The target is a bAvd-like domain-containing protein from Bacteria candidate phyla.

Target sequence: MIWIDFVPHIAKSSRYTIGQRIENKILDLLELSYITYCSEKEKKKDKISECILILDTLKFLISVAWEGKIIPNGKYEELALKLGEAGRMFGGWKKNLDNPQKKNRLA

Starting minibinder sequence: MTEKQDKTYFKFMGIGLDYLVRFLRAILSGDPKDVEYVMGAQAELRAEAEERQAKAAAEEAAAQ

All structures and binding outcomes here are computational predictions, and none has been measured.

The first mutant is Val35→Ile, in the binder's second helix, where the valine rests against the target's Tyr37. This variant is predicted to bind the target about as well as the starting design. Isoleucine meets the same tyrosine and reaches nothing new, so its extra carbon seems to add little. The starting design remains the running best.

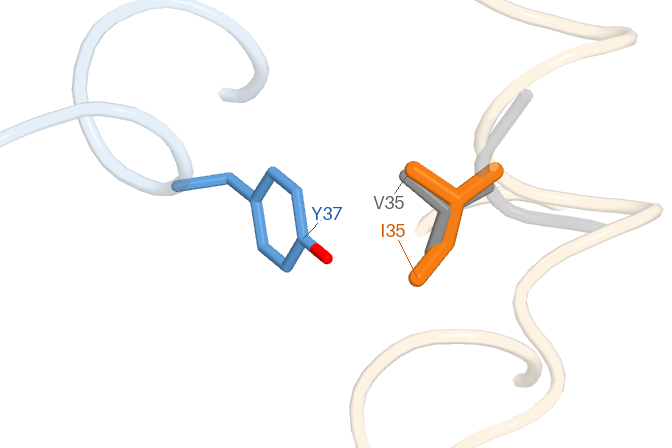
Val35→Ile beside the target's Tyr37, with the old side chain in gray, the new one in orange and target residues in blue. In every panel, a dashed line is a polar contact in that particular model; only those that persist from model to model count as bonds in the text.

Gln42→Asn + Arg52→Asn shortens two side chains on the second helix. Gln42 lies against the target's Leu30 and Glu31, and Arg52 forms a salt bridge with its Glu23. With both mutations installed, the design is expected to be an inferior binder, and neither is kept. Asn42 only grazes the target's Leu30, Asn52 hardly reaches Glu23, and the binder's Arg46 loses its salt bridge to the target's Asp28. Lost reach and charge pairing probably account for the drop, though the effects of the two mutations cannot be separated.

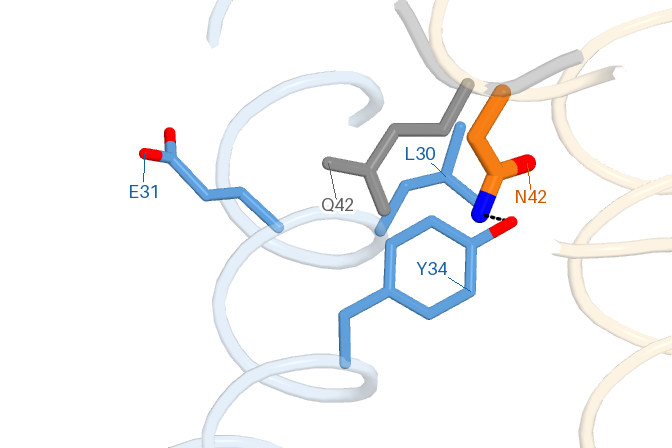
Gln42→Asn with the target's Leu30, Glu31 and Tyr34.

Met13→Ile alters a first-helix residue that sits among the target's Gly19, Ile22, Ile26 and Leu79. Where this mutation is made, predicted affinity is preserved, and the running best stays as it is. Isoleucine gives up Gly19 but keeps the aliphatic partners, while the neighbouring binder residue Phe12 comes to touch the target's Glu23 and Leu27. This greasy patch appears to accept either hydrophobic shape.

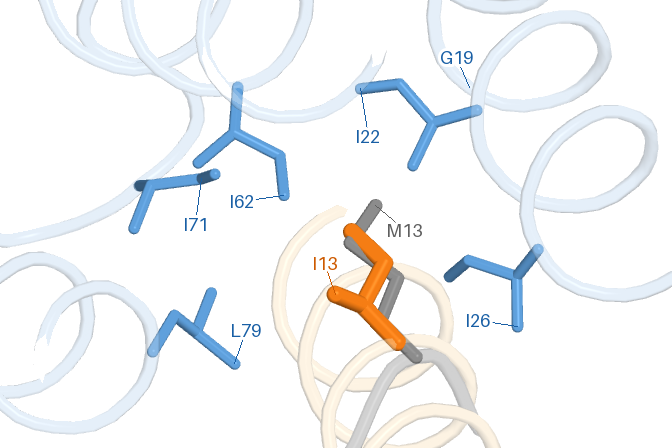
Met13→Ile among the target's Gly19, Ile22, Ile26, Ile62, Ile71 and Leu79.

Ala41→Lys falls on the second helix, at a position with no lasting contact with the target. The computed consequence for complex formation is a gain, and this mutant becomes the running best. The lysine makes no lasting contact either, so the contacts do not explain the result. An effect on the binder's own helix or overall charge is possible, but that is conjecture.

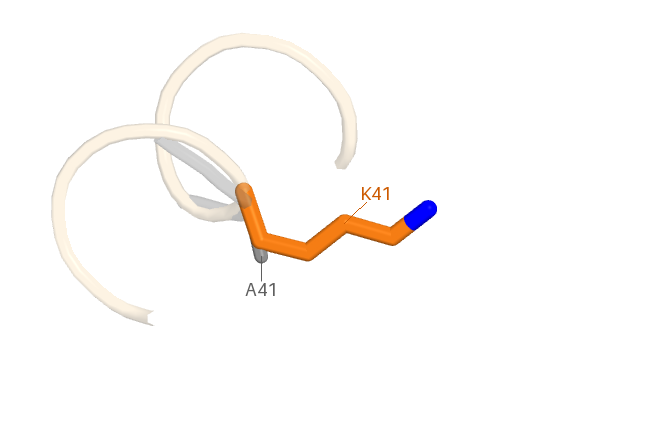
Ala41→Lys, with no target residue near enough to be drawn.

Ala57→Glu puts an acid near the end of the second helix, where the alanine has no steady partner on the target. The variant is predicted to bind about as well as the running best and is not carried forward. Glutamate also finds no partner. Elsewhere some contacts form, such as the binder's Val38 with the target's Leu30, and others lapse, such as the binder's Phe23 with the target's Tyr37, apparently to no net effect.

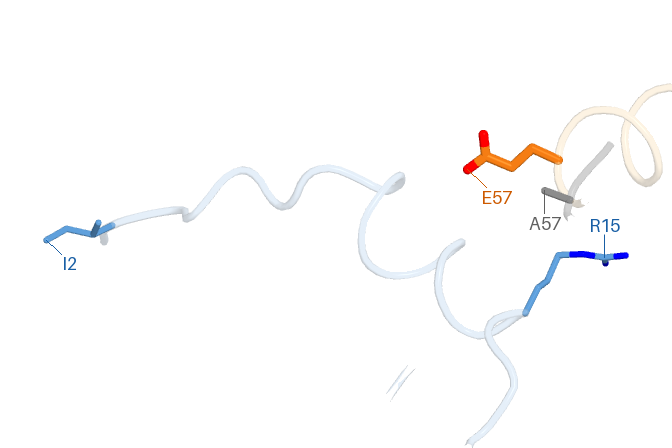
Ala57→Glu with the target's Ile2 and Arg15.

Met39→Leu + Arg46→Lys makes two conservative swaps in the second helix. Met39 leans on the target's Tyr34 and Tyr37, while Arg46 lies over its Leu27 and forms salt bridges with Asp28 and Glu31. With the pair installed, the design is modelled as a far inferior binder and is set aside. Leu39 retains only Tyr34, and Lys46 touches Leu27 but pairs with neither acid. Lysine keeps the charge, yet probably lacks the reach and the broad guanidinium group that let arginine engage both carboxylates. The leucine may share the blame.

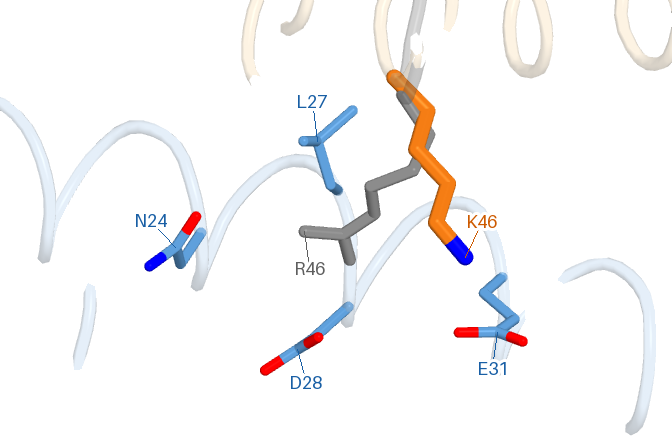
Arg46→Lys with the target's Asn24, Leu27, Asp28 and Glu31.

Arg46→Val changes that arginine alone, replacing the side chain that covers the target's Leu27 and pairs with Asp28 and Glu31. Where this mutation is made, predicted affinity falls, so Arg46 stays. Valine touches the target's Leu27 and Leu30 but cannot form salt bridges, and the binder's Leu45 comes away from Leu27. A small hydrophobic contact seems a poor substitute for pairing with these acids.

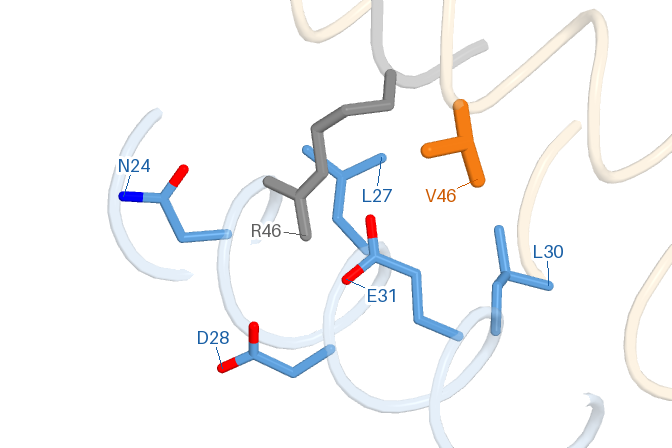
Arg46→Val with the target's Asn24, Leu27, Asp28, Leu30 and Glu31.

Arg25→Lys exchanges a first-helix arginine that forms a salt bridge with the target's Glu85 and rests on its Met89. The exchange makes no appreciable difference to computed complex formation, and the running best is unchanged. Lysine reproduces both interactions. With a lone carboxylate to satisfy, either basic residue appears adequate, whereas lysine at binder position 46 fails to hold the salt bridges.

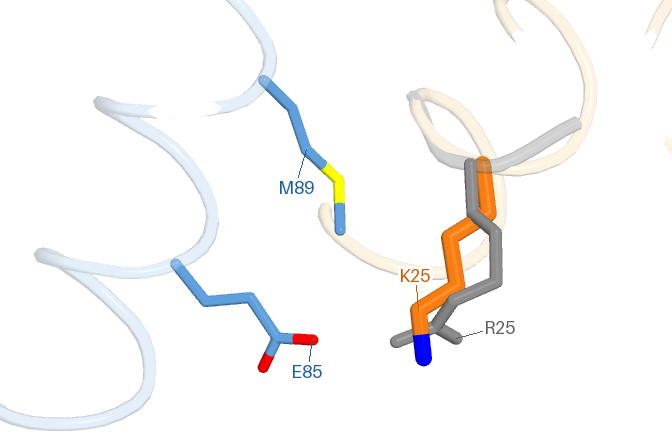
Arg25→Lys beside the target's Glu85 and Met89.

Glu60→Ala removes an acid near the binder's C-terminus that only brushes the target's Arg15. The variant is predicted to bind about as well as the running best and is not adopted. Alanine has no steady contact with the target. Although glutamate and arginine carry opposite charges, their glancing encounter probably contributes too little to be missed.

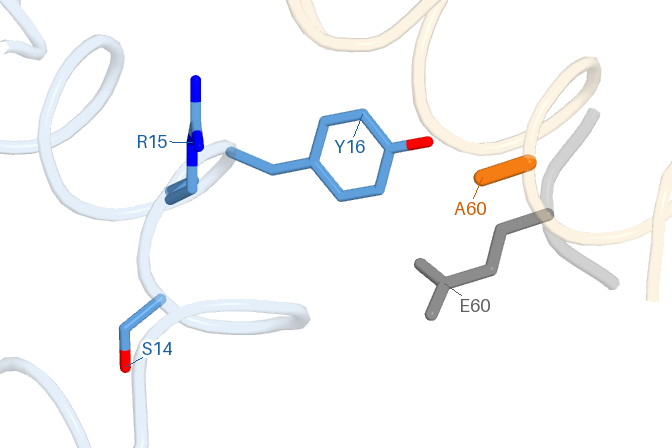
Glu60→Ala with the target's Ser14, Arg15 and Tyr16.

Leu24→Ala trims a first-helix side chain that nestles among the target's Ala86, Met89, Phe90 and Trp93. With alanine installed, the design is expected to be an inferior binder, and Leu24 is retained. Of those partners, alanine reaches only Met89. It likely leaves a gap against the aromatic rings, which a new contact between the binder's Val21 and the target's Lys82 does not make up for.

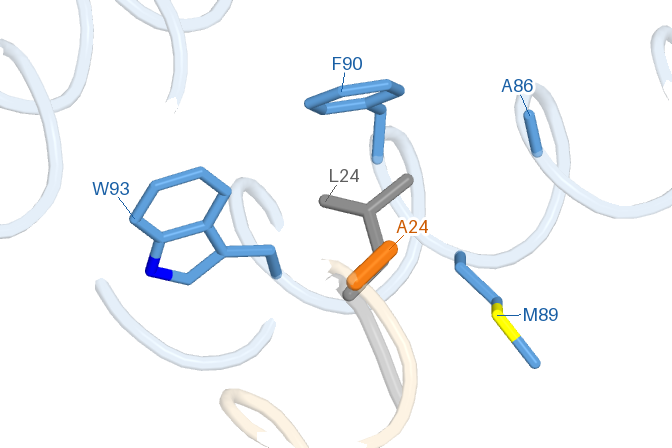
Leu24→Ala among the target's Ala86, Met89, Phe90 and Trp93.

Val35→Met + Ala57→Asp alters both ends of the second helix. Val35 touches the target's Tyr37, and Ala57 has no regular partner. Where both mutations are made, modelled affinity drops, and the pair is discarded. Met35 still meets Tyr37 and Asp57 stays unengaged, but among other shifts the binder's Phe23 leaves Tyr37 and its Gln53 loses a hydrogen bond to the target's Asn24. Aspartate's low helix propensity or methionine's greater length could be responsible, but neither mutation is tested alone.

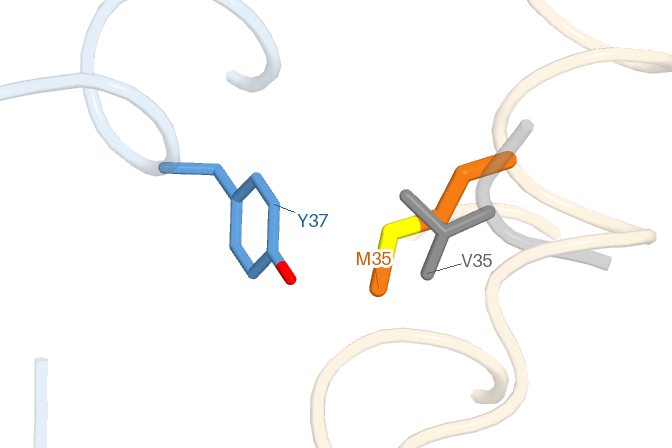
Val35→Met beside the target's Tyr37.

Asp6→Arg + Phe10→Ile changes the early turns of the first helix, opposite a target loop. Asp6 scarcely reaches the target's Ile70, while Phe10 lies across Ile70, Ile71, Pro72 and Lys75. The predicted consequence for complex formation is a gain, and both mutations join Lys41 in the running best. Arg6 lies along Ile70 and hydrogen bonds to its backbone, and the smaller Ile10 keeps Ile71 and Lys75. The binder's Phe12 also settles against the target's Glu23, Ile26 and Leu27. The two new residues may fit the loop better together, but neither can be credited separately.

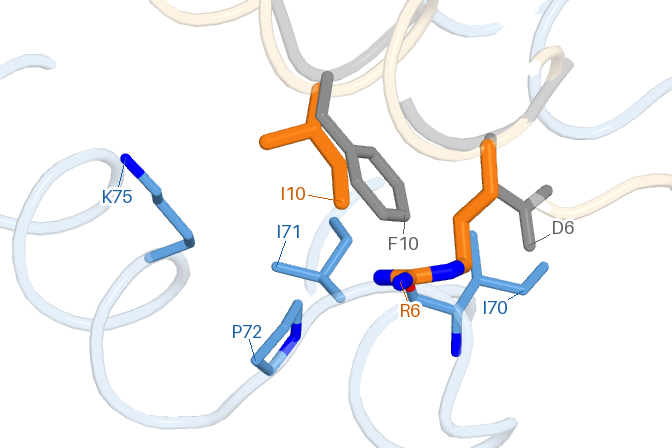
Asp6→Arg + Phe10→Ile with the target's Ile70, Ile71, Pro72 and Lys75.

Val35→Ile is made again, now in the updated running best, where the valine still rests on the target's Tyr37. The variant is predicted to bind about equally well, so valine stays. This time isoleucine reaches the target's Tyr34 as well as Tyr37, and the binder's Gln42 touches the target's Leu27. Additional contacts evidently need not improve predicted binding.

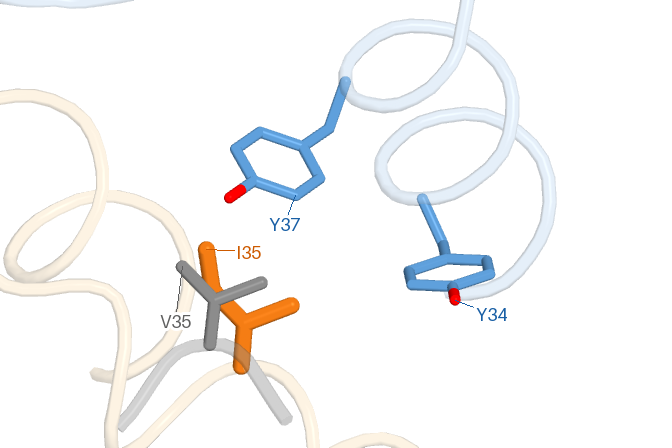
Val35→Ile beside the target's Tyr34 and Tyr37.

Phe12→Gln replaces a first-helix aromatic ring that contacts the target's Glu23, Ile26 and Leu27. With glutamine installed, the design is expected to be a superior binder, and it becomes the running best. Gln12 keeps only Glu23. Among the accompanying shifts, the binder's Tyr9 gains a hydrogen bond to the target's Gln20, and the binder's Phe23 and Leu45 meet the target's Leu30 and Leu27, respectively. A polar amide may be a better neighbour for the charged Glu23, and removing the ring may let nearby side chains seat more comfortably.

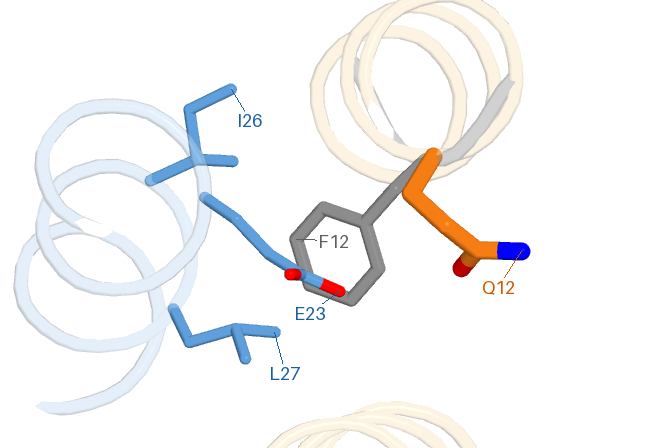
Phe12→Gln with the target's Glu23, Ile26 and Leu27.

Gln53→Met affects a second-helix residue that touches the target's Gln20 and hydrogen bonds to its Asn24. Where this mutation is made, computed affinity is preserved, and the running best keeps glutamine. Methionine loses the hydrogen bond, stays against Gln20 and picks up the target's Tyr16. The new packing plausibly offsets the lost polar interaction.

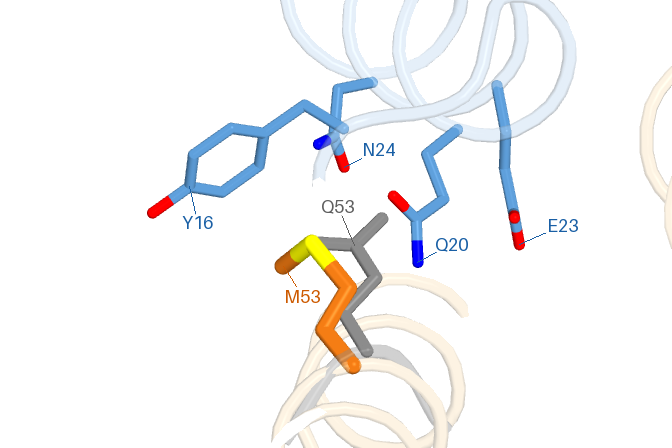
Gln53→Met with the target's Tyr16, Gln20, Glu23 and Asn24.

Met1→Glu + Leu17→Met combines a change at the N-terminus with one in the middle of the first helix. Met1 only skims the target's Thr17 and Ile70, whereas Leu17 sits among its Ile26, Leu79, Lys82 and Leu83. The modelled consequence for complex formation is a loss, and neither mutation is kept. Glu1 has no steady contact, and Met17 keeps the leucine's partners. However, the binder's Leu20 parts from the target's Ala86 and Phe90, and its Ile10 from the target's Ile71. Methionine may disturb the packing around it, though an effect of the new terminal acid cannot be excluded.

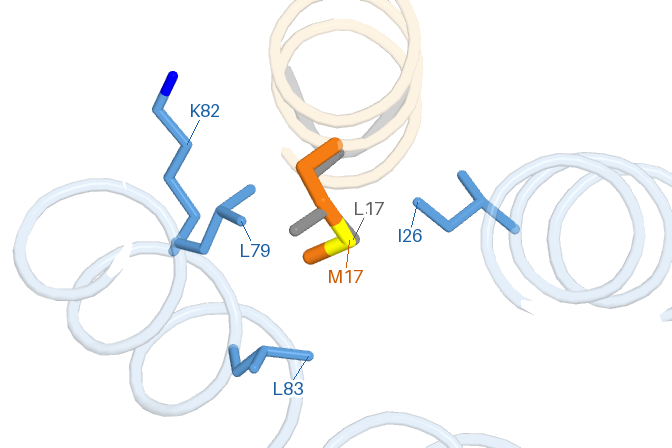
Leu17→Met among the target's Ile26, Leu79, Lys82 and Leu83.

Arg52→Asp reverses the charge of the second-helix residue that forms a salt bridge with the target's Glu23. The variant is predicted to bind the target worse, so Arg52 stays. Aspartate puts a negative charge close to Glu23, and farther along the interface the binder's Val35 and Glu36 lose hold of the target's Tyr34. Trading attraction for repulsion is the likely cause, in keeping with the earlier Asn52 double mutant, which also lacks this salt bridge.

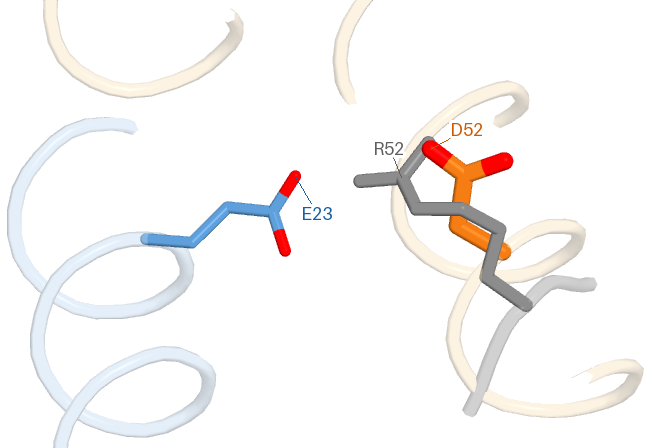
Arg52→Asp beside the target's Glu23.

Leu17→Trp + Arg46→Leu changes one residue on each helix. Leu17 fits among the target's Ile26, Leu79, Lys82 and Leu83, and Arg46 covers its Leu27 while pairing with Asp28 and Glu31. With both installed, the design is expected to be a far inferior binder, and the running best stands. Trp17 keeps the old partners and extends to the target's Leu55, Leu58 and Ile62, but the binder's Asp18 and Leu20 lose their packing against the target's Lys82 and Ala86, respectively. Leu46 retains only Leu27. The missing salt bridges probably hurt, as with Val46, and the bulky indole may add strain despite its wider reach.

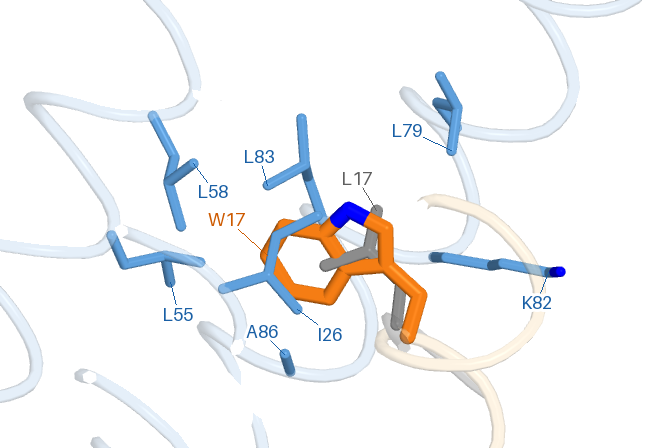
Leu17→Trp among the target's Ile26, Leu55, Leu58, Leu79, Lys82, Leu83 and Ala86.

The best design overall carries Asp6→Arg + Phe10→Ile + Phe12→Gln + Ala41→Lys. It is predicted to bind far better than the starting design, and its interface is modelled with confidence.

Final sequence: MTEKQRKTYIKQMGIGLDYLVRFLRAILSGDPKDVEYVMGKQAELRAEAEERQAKAAAEEAAAQ

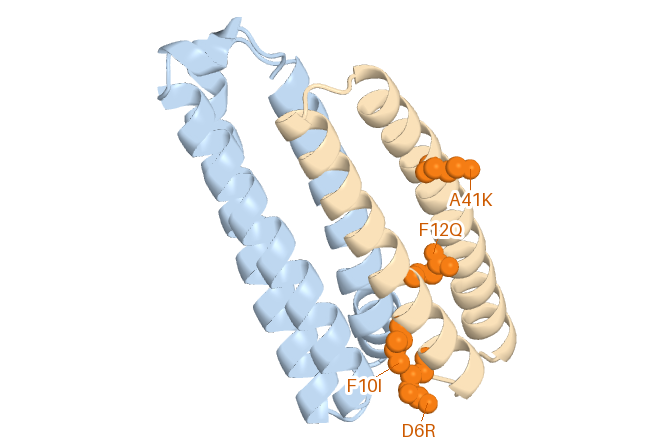
The whole final complex, with the target in pale blue, the binder in pale orange and the side chains that differ from the start as orange spheres.

The predictions favor a binder whose first helix lays a hydrophobic stripe along the target's helices. The binder's Met13 and Leu17 cover the area around the target's Ile26 and Leu79, while its Leu20, Leu24 and Leu28 together cover the target's Ala86, Met89, Phe90 and Trp93. Position 13 accepts isoleucine, position 24 needs more bulk than alanine, and leucine is the safest choice at 17, although its alternatives appear only in double mutants. Toward the binder's N-terminus, the favored arrangement is Arg6 with Ile10 against the target's Ile70 loop, and glutamine rather than phenylalanine at 12. Lysine at 41 is also favored, without any direct contact to explain it.

Around that stripe, the predictions favor basic residues opposite the target's acids: arginine at binder position 46 for Asp28 and Glu31, arginine at 52 for Glu23, and either arginine or lysine at 25 for Glu85. There is latitude elsewhere on the binder, where Ile35, Met53, Glu57 and Ala60 each leave predicted binding about the same. The changes to avoid are hollowing out the hydrophobic stripe, giving up the salt bridges of Arg46 or Arg52, placing an acid beside the target's Glu23, and adding bulk merely because it touches more of the target.